User: The target is UPF0251 protein DRH17_11965, from Bacteria.

Target sequence: MVRPQKSRLVKIDPQINYFKPRGVPMIDLEQVQLTVDELEALRLADFLGMSHEEAGKQMGVSRATFGRIIEQARKTVADALIHGKAISVDGGNYKRVDPTANRPFLCDHCQCRWEEPPGTGRPQKCPSCSHQEFHRVGEKG

Starting binder: QYEILRERERRAESMIRAYRRQLRDYERELRQLPPGSEEATEIEIWIIFVFVLLRMAQRRLRRVRAAMQ

A model of the two together, with the target as the first chain:
């Protein structure tokens, strides 16, 4: 059975995709590739300080897959910054998620569906039955 | 062996201070730029890259200090 390759979910939008060290002539400039999903992994783990499990959930990958992404991303960035190489940000199998979109939830007790604004954290209880047994849609499916 | 560990500790501490200073400078510059501009986006990504180096130095410092005990 062929497993479909899942796109990694990213919030970052790198409109600037080339990062050049100062003082290195262009003719001598080596370059590394950092994929967009690798950049997102760095943002989640190293900038925001998330655990690999939490960051993996946000990107729609397993903890083990996130670990492989972040390990390679860290090696790539460190190589470039320490050795004066350019970083080209492009590629990867990813889908950009709108950071302003509401977050849908489903109550496991009463099957009520509702949405929360981004950035408001986990709801305290289901708005219909007041139970705390609910999940974000997409985490069960 | 101990002198090597002390030198590694001093280098990690120095790098952490340098990276934190760089982050403060980037953050100050970012606050003066229009949100969503190309300049702001570029600085935000450089901040992520400097955090990679900062995290690596912090992990190294912890390892060196554990080995010195």
């Amino acid at each position: 059975m062929v497993r479909p390759q899942k796109s990694r979910l990213v919030k970052i939008d790198p409109q600037i995709n080339y990062f050049k060290p100062r003082g290195v002539p262009m003719i001598d400039l080596e370059q590394v590739q950092l994929t967009v999903d690798e950049l997102e992994a760095l943002r989640l783990a190293d900038f925001l300080g998330m655990s690999h499990e939490e960051a993996g959930k946000q990107m729609g990958v397993s903890r083990a897959t996130f670990g492989r992404i972040i390990e390679q991303a860290r090696k790539t960035v460190a190589d470039a910054l320490i050795h004066g190489k350019a970083i080209s940000v492009d590629g990867g199998n990813y889908k950009r998620v709108d950071p302003t979109a509401n977050r849908p939830f489903l109550c496991d007790h009463c099957q009520c569906r509702w949405e929360e604004p981004p950035g408001t954290g986990r709801p305290q209880k289901c708005p219909s039955c007041s139970h705390q047994e609910f999940h974000r849609v997409g985490e069960k499916g | 062996q101990y002198e090597i560990l002390r030198e590694r500790e001093r280098r990690a501490e120095s790098m952490i201070r340098a990276y934190r200073r760089q982050l403060r400078d980037y953050e100050r510059e970012l606050r003066q730029l229009p949100p969503g501009s190309e300049e702001a986006t570029e600085i935000e990504i450089w901040i992520i890259f400097v955090f990679v180096l900062l995290r690596m130095a912090q992990r190294r410092l912890r390892r060196v200090r554990a080995a010195m005990q």

All structures and effects here come from computation, not from experiment.

In the first round, what does I48M/R59N do to the binder?

Reply: Predicted binding is much weaker. In the binder's second helix, I48 rests against target L42, R43 and F47, while R59 lies near the similarly charged target R74. The variant has no reliable placement, so any relief of that repulsion may be outweighed by losing isoleucine's fit. The starting binder remains the working design.

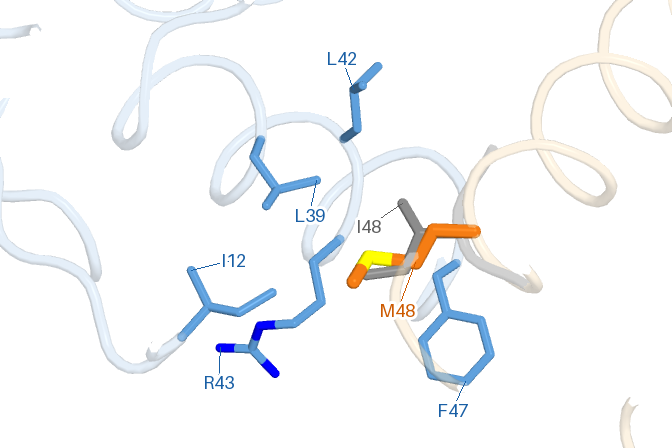
I48M overlaid on the earlier pose near target L42, R43 and F47, with the old side chain gray, the new one orange and target residues blue. Dashes in these pictures mark polar contacts in a single prediction; the text follows the consensus of the predictions, so the two can differ.

User: What about E42D?

Reply: Predicted affinity is far lower, and the change is dropped. Binder E42 lies against target I16 and F19. Aspartate keeps the charge but is one carbon shorter, and no dependable complex emerges, suggesting that reach matters here.

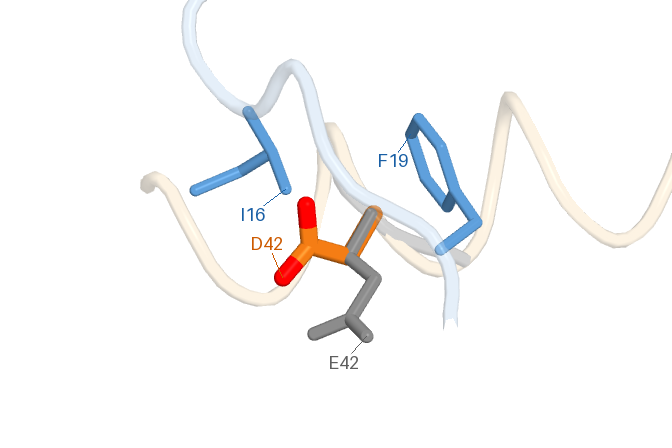
E42D overlaid on the earlier pose beside target I16 and F19.

User: And T41Q?

Reply: The modelled interface improves. Threonine only grazes target Q15 and I16. The longer glutamine nestles against target P14 and Q15 and hydrogen-bonds to the backbone of Q15 and I16, probably anchoring the helix to this loop. T41Q joins the working design.

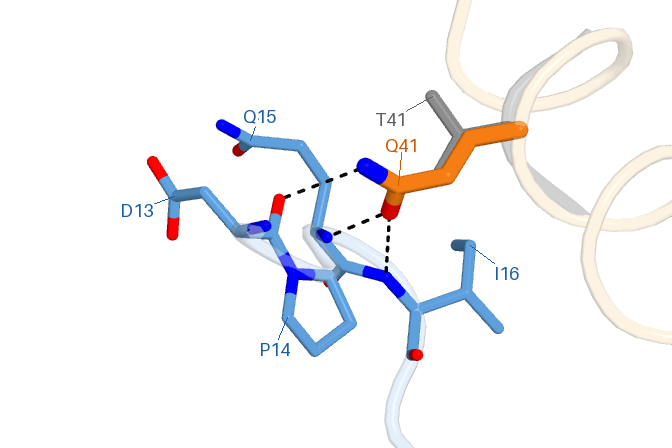
T41Q beside target D13, P14, Q15 and I16.

User: How does Q41E/F51R fare?

Reply: The modelled interface deteriorates sharply, leaving no trustworthy pose, so neither change stays. Glutamate lacks the amide hydrogens that Q41 can donate to the target loop, and arginine puts a charge where F51 meets target F47. Either could be responsible.

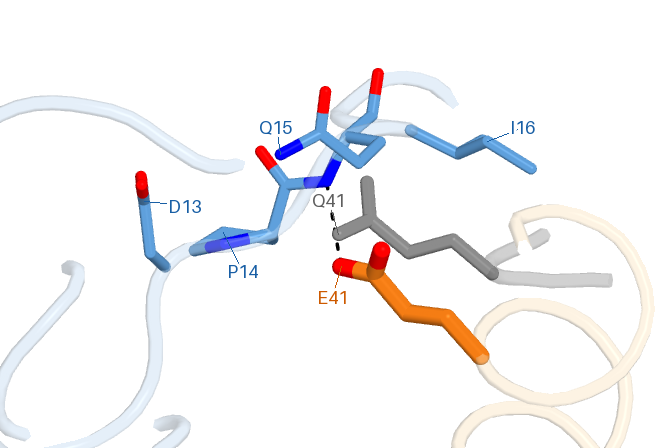
Q41E beside target D13, P14, Q15 and I16.

User: What happens with V52A?

Reply: Predicted binding is much weaker, and valine stays. It touches target L42, R74 and V77, whereas alanine only brushes target L42 and D46. Binder M56 gains contact with target R74, but binder W46 loses target K20. With these neighbours, the smaller side chain may leave a gap.

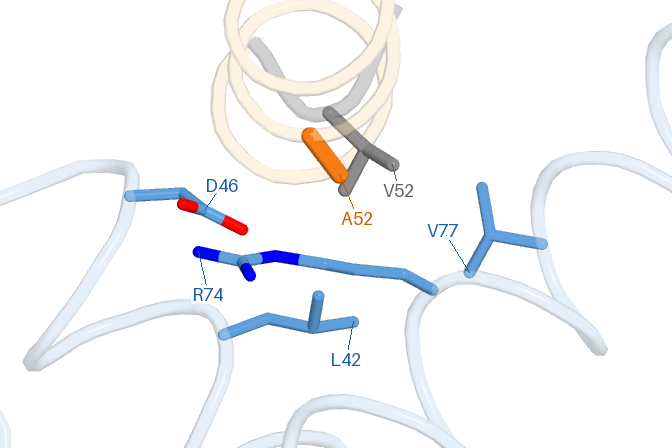
V52A among target L42, D46, R74 and V77.

User: What does I45Y do?

Reply: It makes predicted affinity far lower and is discarded. Binder I45 tucks against target P14, F19 and L39. The tyrosine variant has no convincing placement, perhaps because a large ring with a hydroxyl crowds this nonpolar spot.

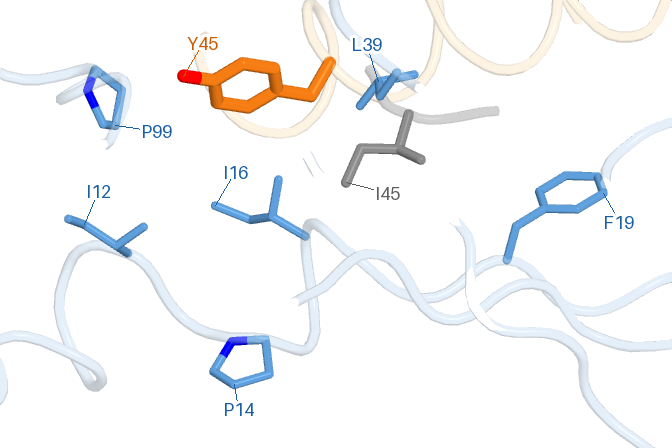
I45Y near target P14, F19 and L39.

User: And F49L/V52A/R55H?

Reply: The modelled interface deteriorates badly, and the set is rejected. Binder F49 sits among target F19, L34, V77 and I87, a hydrophobic pocket that leucine may underfill. Valine's packing is also at stake, as is R55's hydrogen bond to the target D46 backbone. Without a reliable pose, these effects cannot be separated.

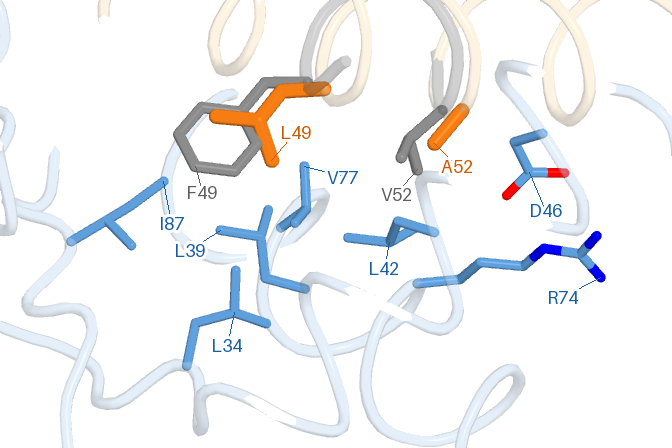
F49L and V52A near target L34, L42, V77 and I87.

User: What comes of Y26L/F51M/R55N?

Reply: Predicted binding is stronger, and all three enter the working design. N55 keeps arginine's hydrogen bond to the target D46 backbone and adds one to its side chain. M51 meets target F47 as phenylalanine did. Position 26, in the first helix, makes no lasting target contact either way. Binder E38, F49 and V52 also gain contacts with target Q15, L39 and D46, respectively. A closer fit around D46 is plausible, but no single change can be credited.

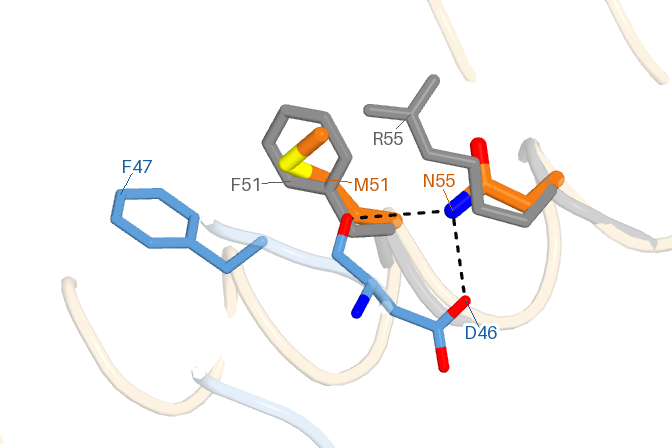
F51M and R55N beside target D46 and F47.

User: How about E42D/L53S?

Reply: Predicted affinity is much lower, so both are dropped. Binder L53 covers target V77, A78, L81 and I82, a nonpolar patch that serine would suit poorly. No credible pose forms, but E42D had that effect alone, so serine's share is unclear.

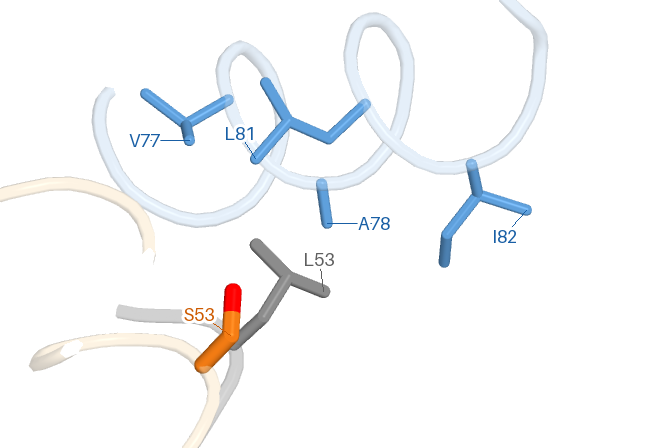
L53S overlaid on the earlier pose near target V77, A78, L81 and I82.

User: And I45T/M51E?

Reply: The modelled interface deteriorates severely, and the working design stands. Threonine brings a hydroxyl to where I45 meets target F19 and L39, and glutamate brings a charge to where M51 meets target F47. Polarity at either site could explain why no settled complex appears.

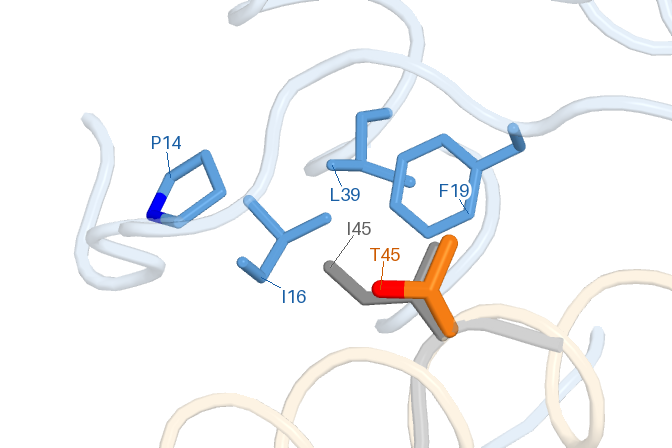
I45T overlaid on the earlier pose near target F19 and L39.

User: What does I48M/F49Y/L53H give?

Reply: Far weaker predicted binding, with no dependable pose, so none is kept. I48M again removes the branched side chain beside target L42 and F47. Tyrosine adds a hydroxyl to F49's hydrophobic pocket, and histidine puts a polar ring where L53 covers target L81 and I82. Any of these might disrupt packing.

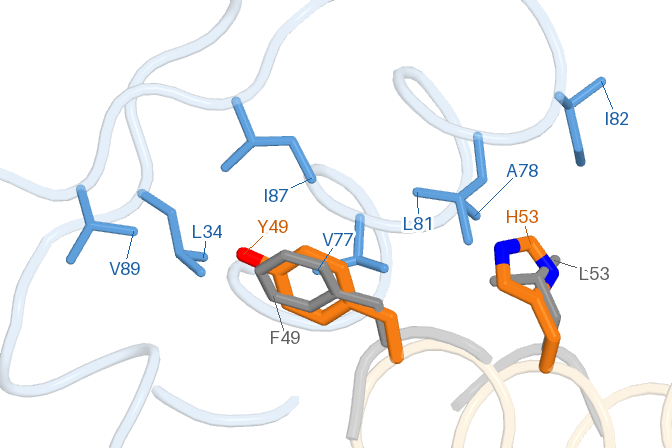
F49Y and L53H overlaid on the earlier pose near target L34, L81, I82 and I87.

User: What about I48R/F49I/N55R?

Reply: Predicted affinity is much lower, and the variant, which cannot be placed reliably, is set aside. R48 would bring positive charge near target R43, and I49 removes the ring from the pocket. R55 gives up asparagine's bonding to target D46, but earlier designs tolerate arginine there, making the other changes likelier causes.

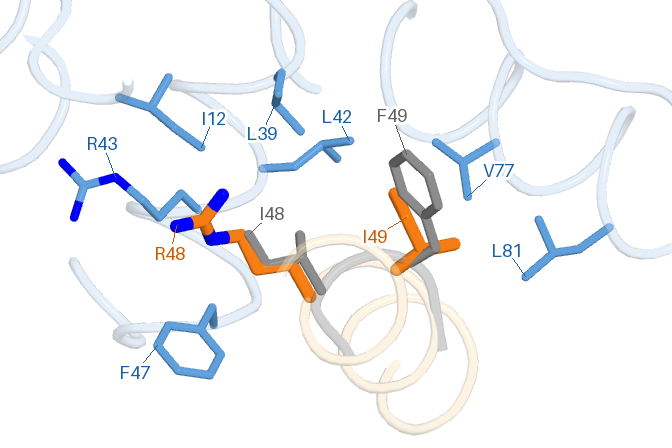
F49I and I48R overlaid on the earlier pose near target L42, R43, F47 and V77.

User: And M51Q/N55L?

Reply: The modelled interface deteriorates greatly, and neither is carried forward. Glutamine is more polar than the methionine against target F47, while leucine's side chain cannot replace asparagine's hydrogen bonds to target D46. Either mismatch could account for the lack of a clear pose.

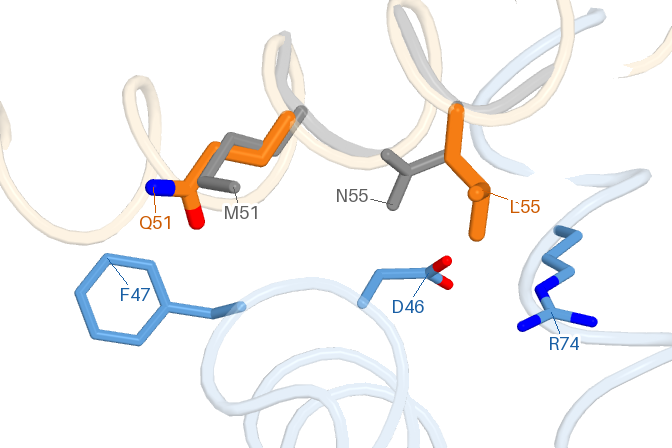
M51Q and N55L overlaid on the earlier pose near target D46 and F47.

User: How does Q41E/F49H/N55R turn out?

Reply: Predicted binding is far weaker, so the working design holds. Binder Q41 now hydrogen-bonds to the backbone of target D13, Q15 and I16, a role glutamate would probably fill poorly. Histidine makes the pocket's occupant polar, and arginine again displaces N55 from target D46. No reliable pose shows which matters most.

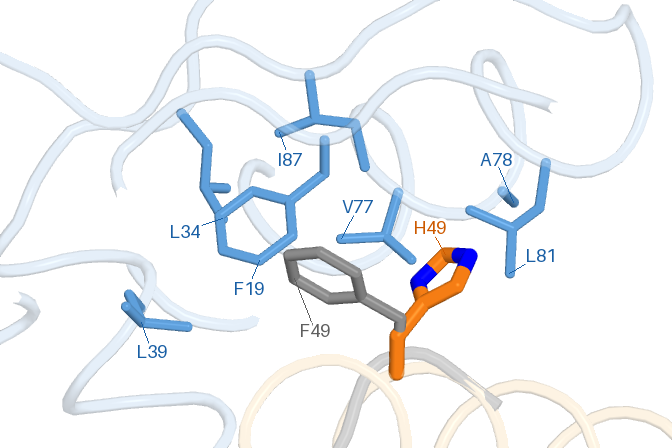
F49H overlaid on the earlier pose among target F19, L34, V77 and I87.

User: What follows from E42P/I45T/I48V?

Reply: Predicted affinity is far lower, and all three are dropped. Proline may distort the helix where E42 meets target I16 and F19. Threonine and valine shrink the isoleucines facing target L39 and F47, respectively. With no convincing pose, these explanations remain tentative.

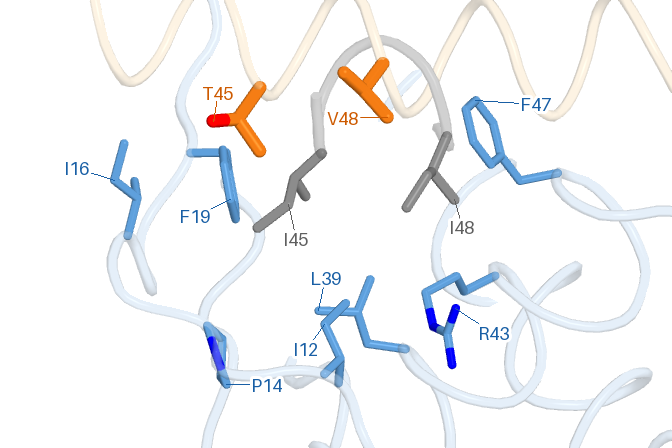
I45T and I48V near target F19, L39, R43 and F47.

User: And V52A/L53A?

Reply: The modelled interface improves, and both join the working design. A52 keeps target D46 but loses L42, R74 and V77, while A53 trades leucine's broad contact for a faint touch on target L81. Binder F49 swaps target L81 for L42, binder M56 gains target R74, and binder M15, in the first helix, reaches target I82. Shrinking both neighbours may let the binder settle differently. V52A alone weakened predicted binding in an earlier background, so its effect seems to depend on context.

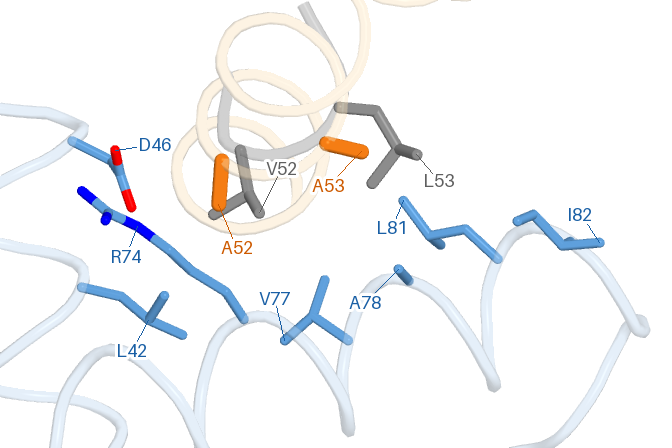
V52A and L53A near target L42, D46, V77 and L81.

User: What does A53S/M56H do?

Reply: Predicted binding is weaker, and neither change stays. Serine skims target V77, A78 and L81, where alanine skims only L81. Histidine loses methionine's packing against target R74 and A78 and finds no lasting contact. That loss may explain the result, though serine's polarity could contribute.

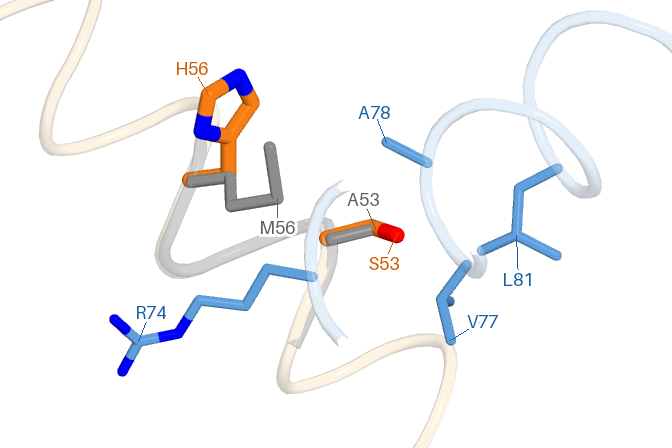
A53S and M56H near target R74, V77, A78 and L81.

User: Which design is best overall?

Reply: The one carrying Y26L/T41Q/F51M/V52A/L53A/R55N. Its predicted binding is far stronger than the starting binder's, and its interface is modelled with confidence.

Final binder: QYEILRERERRAESMIRAYRRQLRDLERELRQLPPGSEEAQEIEIWIIFVMAALNMAQRRLRRVRAAMQ

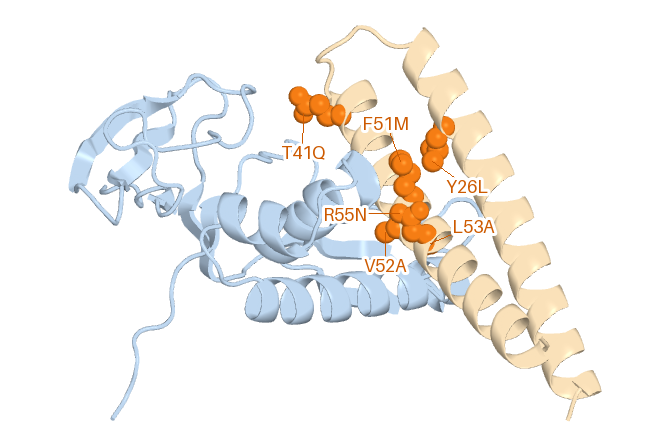
The final complex, with the target pale blue, the binder pale orange and the changed side chains as orange spheres.

User: What does this target want from a binder?

Reply: The predictions favor a helix with a closely fitted hydrophobic face. Binder F49 fills the pocket of target F19, L34, L39, L42, V77 and I87, supported by compact, branched I45 and I48. Nonpolar M51 covers target F47, and flexible M56 reaches target R74 and A78. At the edges, they favor amides, with Q41 at the target's Q15 loop and N55 bonding to target D46, plus glutamate's length at binder position 42. Alanines at binder positions 52 and 53 are favored as a pair.

They argue against aspartate at binder position 42, tyrosine at 45 and shrinking 52 alone. Polar or charged replacements along the hydrophobic face, and any replacement of I48 or F49, also look unfavorable, although that evidence comes only from combined changes.